Biochemist: The target is a Nudix hydrolase domain-containing protein: MKAHKDKALVYCVEAGRLLVFRHVDYSFEEVGIQVPGGSVRSGETPEAAALRELCEETGHDTFVIERELGSDTYDITPYRAEIQNRHFYLARPTAPLPARWFAEEAHDGTAPPTRLEFFWIPLTQGHVLQSGQGALLGAID

The starting nanobody is: QVQLVESGGGLVQAGGSLRLSCAASGSDDGITWMGWYRQAPGKQRELVAAIILDDIIIYADSVKGRFTLSRDNAKNTVYLQMNSLKPEDTAVYYCNVIDRYNYWGQGTQVTVSS

The predicted pose of the binder on its target:
Amino acid sequence: MKAHKDKALVYCVEAGRLLVFRHVDYSFEEVGIQVPGGSVRSGETPEAAALRELCEETGHDTFVIERELGSDTYDITPYRAEIQNRHFYLARPTAPLPARWFAEEAHDGTAPPTRLEFFWIPLTQGHVLQSGQGALLGAID
Amino acid sequence: QVQLVESGGGLVQAGGSLRLSCAASGSDDGITWMGWYRQAPGKQRELVAAIILDDIIIYADSVKGRFTLSRDNAKNTVYLQMNSLKPEDTAVYYCNVIDRYNYWGQGTQVTVSS
Repeated sequence: MKAHKDKALVYCVEAGRLLVFRHVDYSFEEVGIQVPGGSVRSGETPEAAALRELCEETGHDTFVIERELGSDTYDITPYRAEIQNRHFYLARPTAPLPARWFAEEAHDGTAPPTRLEFFWIPLTQGHVLQSGQGALLGAID
Repeated sequence: QVQLVESGGGLVQAGGSLRLSCAASGSDDGITWMGWYRQAPGKQRELVAAIILDDIIIYADSVKGRFTLSRDNAKNTVYLQMNSLKPEDTAVYYCNVIDRYNYWGQGTQVTVSS
């Protein structure tokens, strides 16, 4: 029986472009390009998780969540025996962001941080995103 | 503010080759996406090829093996080498560059005669 997890994913959009990241230490073929997001904590709404993950992962706190776009279920097997209930949010920056920057994703304190590189791609190119993360890009407009 | 200079389009017979270039200048923030789209009459604009960051190259399935994208990082210029051209490659080709903002070239016509 597979675990079920609630995840929040964020489309942060500005001027026709989408904020994404790669893992610095992994190839595109291994992990691809992803949008910010993570697990919804106990007692946390998916919207609160979306904003928290966006801020923690990017290292910036200059964002607002504009609206929920919808949700989708995704089976992430074989990476894990897990079904994800994905909640998608539209966000925008409230202050200028760099064209690209490095950040670290902290773990539970027992593994080294994962090094991330944030950058922008055209909003219309959701097919480059890993693991079906582009599923609700069409809902943006 | 980024300025784009596109060149290299034209008329060519089927089976021929063309090389497009797009030079981007004026970016202070570092460019993370450079690529080419095309739009044929009555069709939607579609991605042809792009370089993401400095080393991830993606191609549309319809051009794989025929088109090669390369980048001169010192000049912020991308080149699209188009070989084995077919009439269905006829379109306006647009350069697209992203740093902090999303920039589009004015387009260059590529016409492939049978």

How does it sit?

Structural biologist: Structures and binding effects here are all computed from models, not measured. With each chain numbered sequentially, the binder's CDR1 and CDR2 cover target F119 and its neighbors, CDR3 lies along target R17, and framework Y37 and L47 meet target Q125.

Biochemist: Is I to V at binder position 98 worth synthesizing for tighter binding?

Structural biologist: Likely yes; predicted binding improves. This CDR3 residue keeps its packing on target R17, W120 and P122 but loses I121. The shorter branched side chain may fit more comfortably. This becomes the reference.

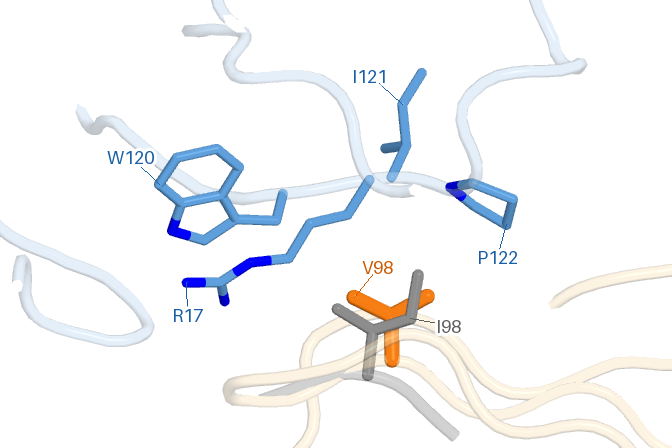
I to V at 98 beside target R17, W120, I121 and P122, with the old side chain gray, the new orange and the target blue. Only one of the repeated predictions is pictured each time, with dashes for its possible hydrogen bonds; only those that persist from model to model count as bonds in the text.

Biochemist: Tell me if G to L at 30 compromises binding.

Structural biologist: Yes, the prediction is weaker. In CDR1, glycine grazes target A99, whereas leucine rests on target R100. That arginine loses its contact with binder T32 and its salt bridge to binder D54, which a new bridge from binder D55 to target R22 apparently cannot offset.

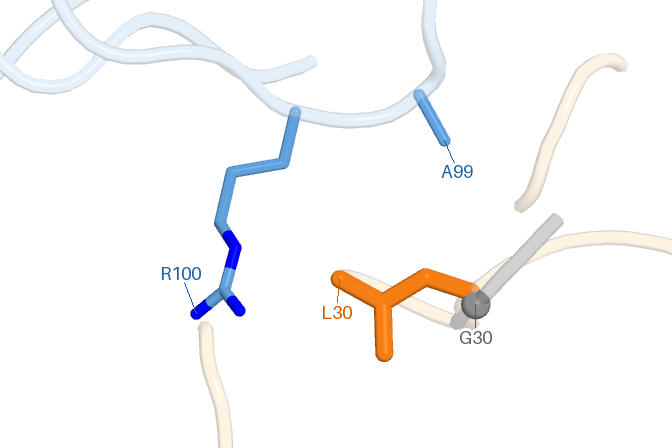
G to L at 30, with target A99 and R100.

Biochemist: How does predicted affinity change with N to L at 102?

Structural biologist: It rises. This CDR3 asparagine hydrogen-bonds to the backbone of target G16. Leucine gives up that bond but lies against target G16, R17 and P122, while binder I58 gains target V128. Nonpolar packing seems more valuable here, and the mutation joins the reference.

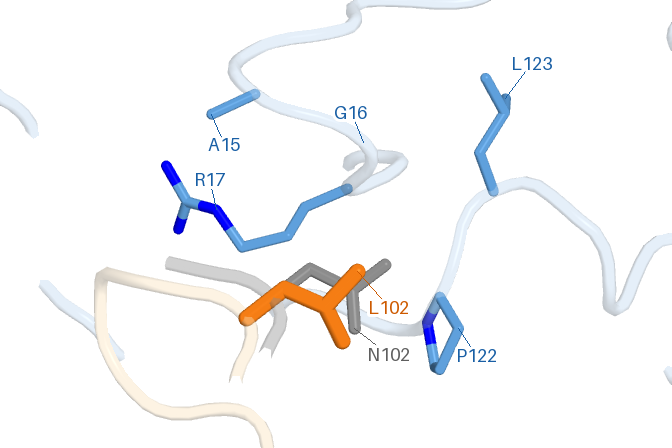
N to L at 102, with target G16, R17 and P122.

Biochemist: Which way does binding move with R to H at 100 plus L to W at 102?

Structural biologist: Sharply downward in the prediction, with no reliable pose. The reference has a backbone hydrogen bond from binder R100 to target R17, plus the L102 packing. Tryptophan may be too bulky, but the mutations' effects cannot be separated.

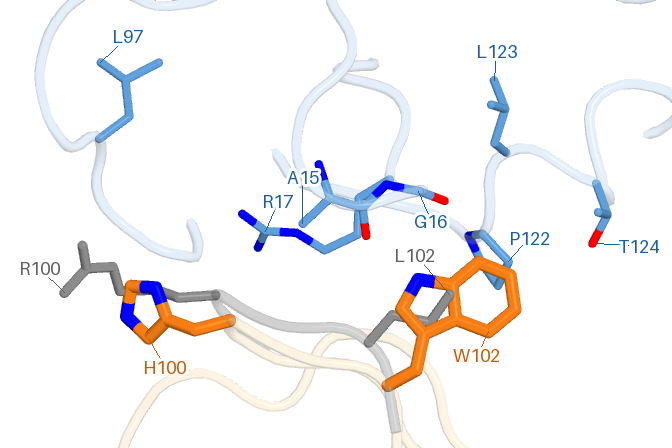
R to H at 100 and L to W at 102, with target G16, R17 and P122.

Biochemist: Would L to H at 102 hurt the binder's grip?

Structural biologist: Yes, it is expected to weaken greatly. Histidine keeps target P122 but loses G16 and R17, and binder L47 leaves target H127. A flat, polar ring seems a poor substitute for leucine.

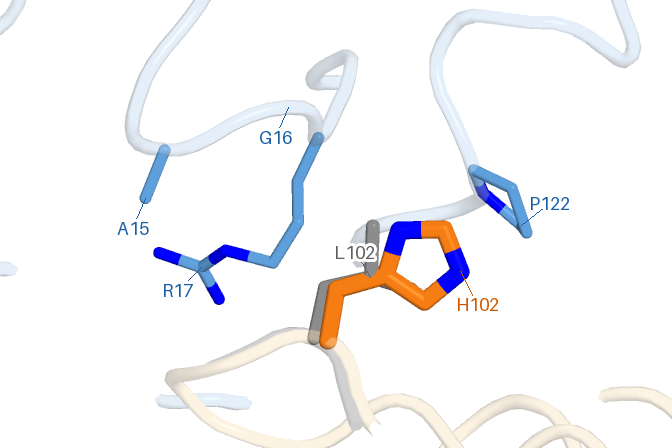
L to H at 102, with target G16, R17 and P122.

Biochemist: Is W to M at 33 worth making?

Structural biologist: No, predicted binding is far weaker. The CDR1 tryptophan spans target I121, P122 and Q125; methionine reaches only P122. Binder T32 also loses its hydrogen bond to the backbone of target W120, so the broad ring probably supports its neighbors too.

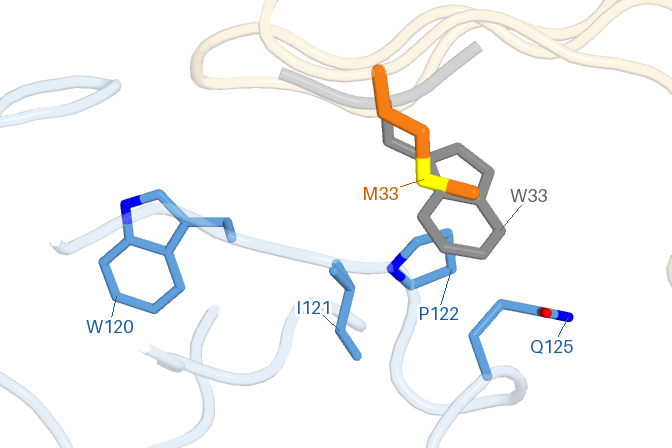
W to M at 33, with target I121, P122 and Q125.

Biochemist: Does L to E at 53 compromise binding?

Structural biologist: Severely, by the prediction. The CDR2 leucine sits on target R22 and F119. Glutamate instead forms a salt bridge with target R17 in a shifted pose, and binder T32 loses its hold on target R100, F119 and W120. The charge pair seems poor compensation.

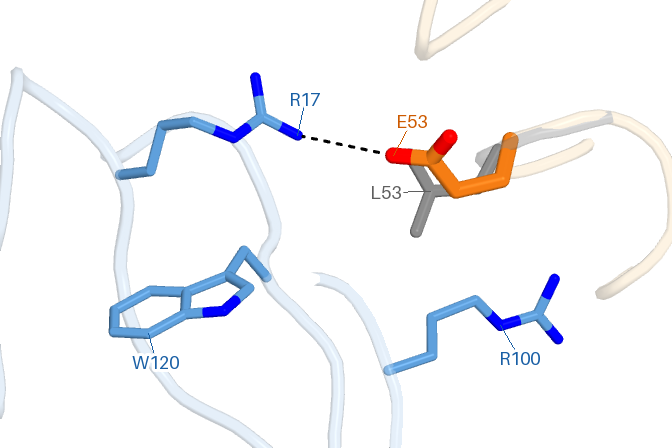
L to E at 53, with the old binder laid onto the new pose, beside target R17, R100 and W120.

Biochemist: Describe the change in predicted affinity from V to A at 98.

Structural biologist: It falls steeply. Alanine keeps target P122 but loses R17 and W120. The pose shifts, taking binder T32 off target R100 and F119. Trimming isoleucine to valine helps, but alanine probably leaves too little to fill the space.

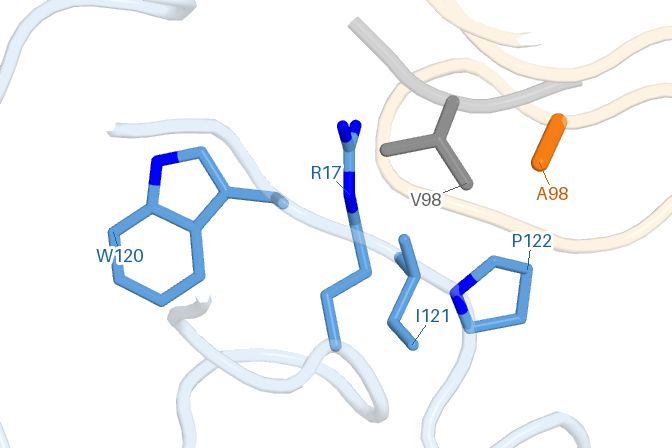
V to A at 98, with target R17, W120 and P122.

Biochemist: Which direction does binding take with L to K at 102?

Structural biologist: Far downward, as modelled. Lysine retains target R17 but loses G16 and P122, and the salt bridge from binder D54 to target R100 disappears. A positive charge beside an arginine is plausibly unwelcome.

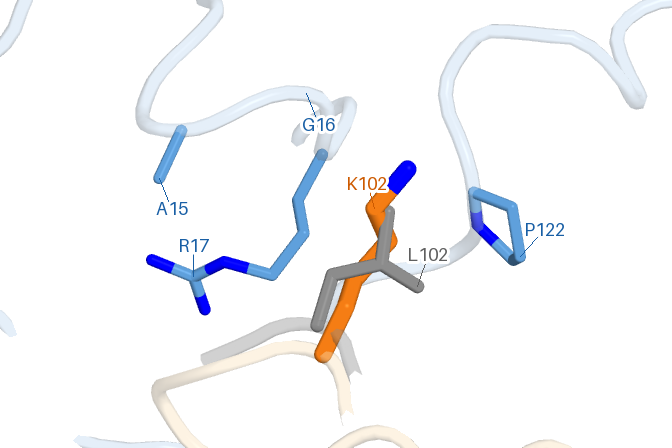
L to K at 102, with target G16, R17 and P122.

Biochemist: Would L to F at 102 loosen the grip?

Structural biologist: Yes, predicted binding drops sharply. Phenylalanine still touches target G16, R17 and P122, but binder L47, I58 and V98 lose target H127, V128 and W120, respectively. The ring may nudge the binder out of place, suggesting that shape matters alongside hydrophobicity.

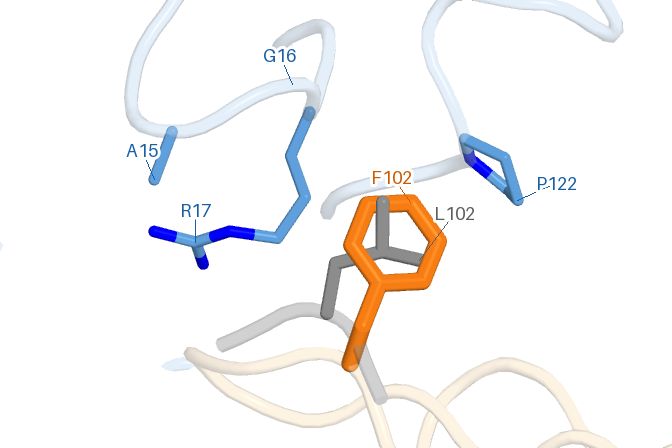
L to F at 102, with target G16, R17 and P122.

Biochemist: Is I to M at 52 with D to G at 99 worth synthesizing?

Structural biologist: Likely yes; computed binding is stronger. In CDR2, methionine keeps isoleucine's contacts with target I33 and F119 and adds F28, as suits a longer, flexible nonpolar chain. In CDR3, glycine preserves aspartate's backbone hydrogen bond to target R17. Neither mutation can take sole credit, and both enter the reference.

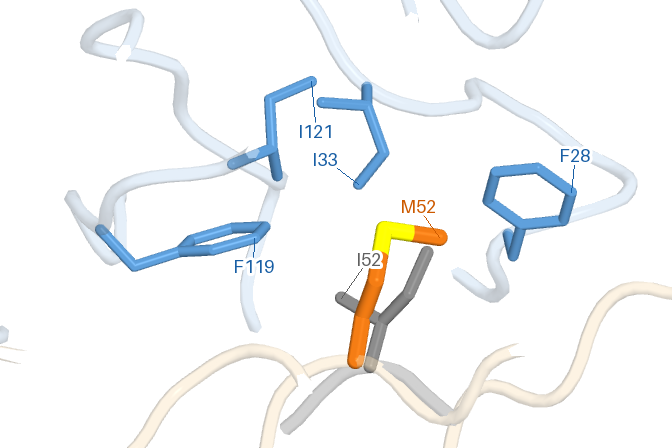
I to M at 52, with target F28, I33 and F119.

Biochemist: Tell me whether D to N at 29 compromises binding.

Structural biologist: No, predicted binding is about the same. The CDR1 aspartate only brushes target A99, and asparagine finds no lasting partner, so this charge seems to matter little. The reference stays.

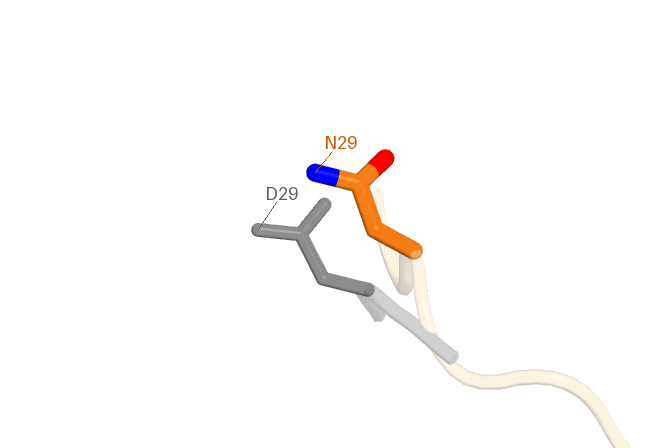
D to N at 29, with no target residue close enough to draw.

Biochemist: What happens to predicted affinity with L to Y at 53?

Structural biologist: It falls. Leucine now contacts target R22, R100, E117 and F119. Tyrosine adds hydrogen bonds to R22 and E117 but loses F119, while binder I58 leaves target F28 and binder L102 leaves target P122. The lost packing apparently outweighs the bonds.

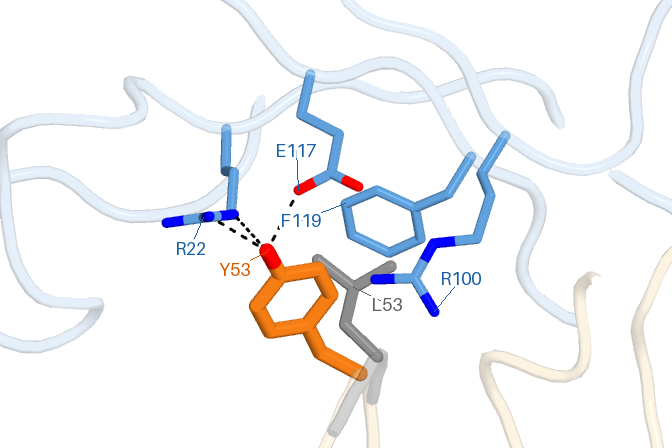
L to Y at 53, with target R22, R100, E117 and F119.

Biochemist: Which way does binding go with L to H at 53 plus R to Y at 100?

Structural biologist: Downward, in the model. Histidine hydrogen-bonds to target R100 and E117 but abandons R22 and F119. Tyrosine keeps the backbone bond to target R17 and adds target P98 and A99. Losing F119 echoes the other variants at 53, though either mutation could be responsible.

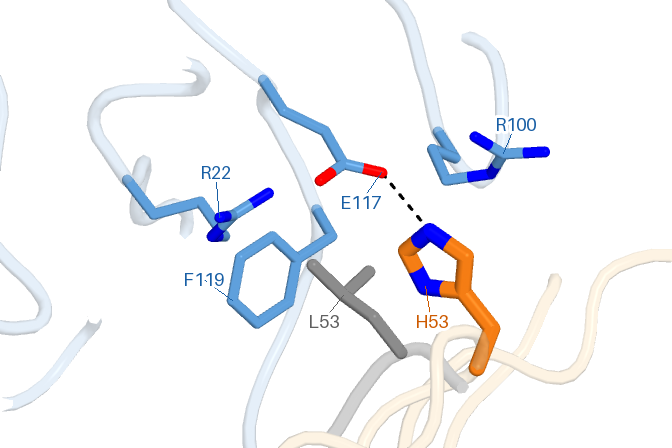
L to H at 53, with target R22, R100, E117 and F119.

Biochemist: Would V to R at 98 with R to L at 100 hurt the grip?

Structural biologist: Yes, the prediction is far weaker and settles on no dependable pose. Arginine would put a long, charged chain where valine nestles against target R17, W120 and P122. That could explain it, but the leucine may contribute.

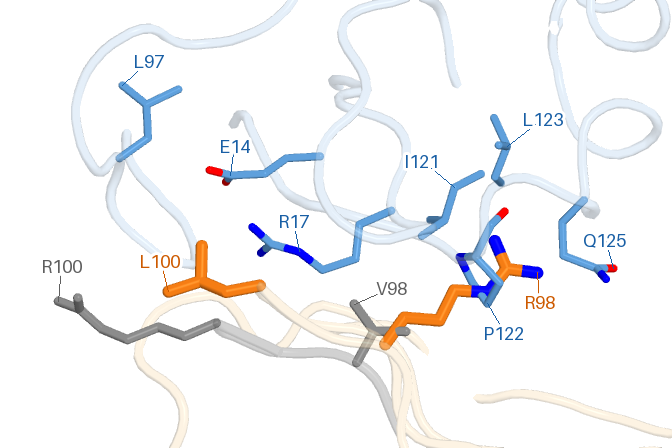
V to R at 98 and R to L at 100, laid onto the earlier design's pose, with target R17, I121 and P122.

Biochemist: Is G to T at 99 with Y to L at 101 worth making?

Structural biologist: Probably not; predicted binding looks unchanged. Threonine keeps the backbone bond to target R17. Tyrosine only skims that arginine, and leucine skims it and target A15. Binder L102 loses target G16 without evident cost, and the reference stands.

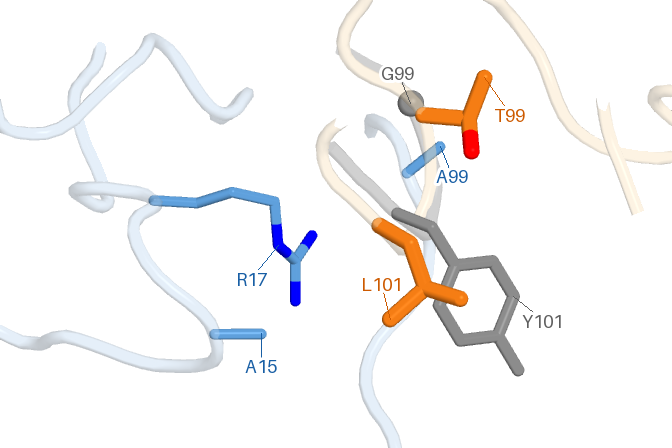
G to T at 99 and Y to L at 101, with target A15, R17 and A99.

Biochemist: Which design comes out best?

Structural biologist: The one with I to M at 52, I to V at 98, D to G at 99 and N to L at 102. Its interface is confidently modelled, and its predicted binding is far better than the starting design's: QVQLVESGGGLVQAGGSLRLSCAASGSDDGITWMGWYRQAPGKQRELVAAIMLDDIIIYADSVKGRFTLSRDNAKNTVYLQMNSLKPEDTAVYYCNVVGRYLYWGQGTQVTVSS

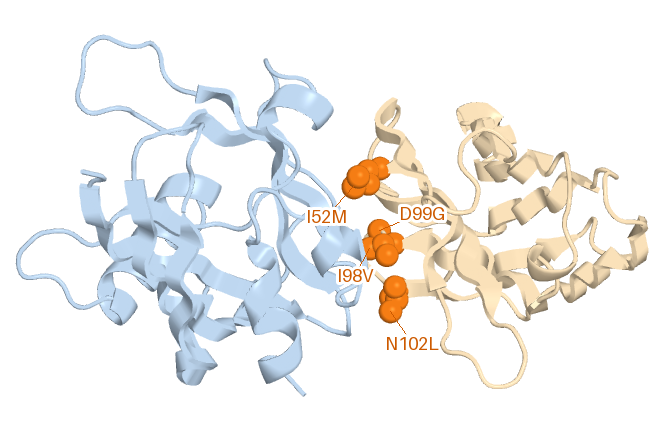
The final complex, with the target pale blue, the binder pale orange and the changed side chains as orange spheres.

Biochemist: So what does this target want from a binder?

Structural biologist: The predictions favor well-fitted nonpolar packing around target F119 and P122. On the binder, that means a broad tryptophan at 33, valine at 98, and leucines at 53 and 102. Methionine at 52 extends the packing to target F28, though it appears only alongside glycine at 99.

They also favor preserving the polar links from binder T32 to the target W120 backbone, binder D54 to target R100, and binder Y37 to target Q125. Binder positions 99 and 100 bond to target R17 through their backbones, and 29, 99 and 101 look tolerant of the changes tried.

Avoid leucine at binder position 30, shrinking 33, trimming 98 below valine, and rings or charges at 53 and 102. Here, a new hydrogen bond or salt bridge is not predicted to repay the packing it displaces.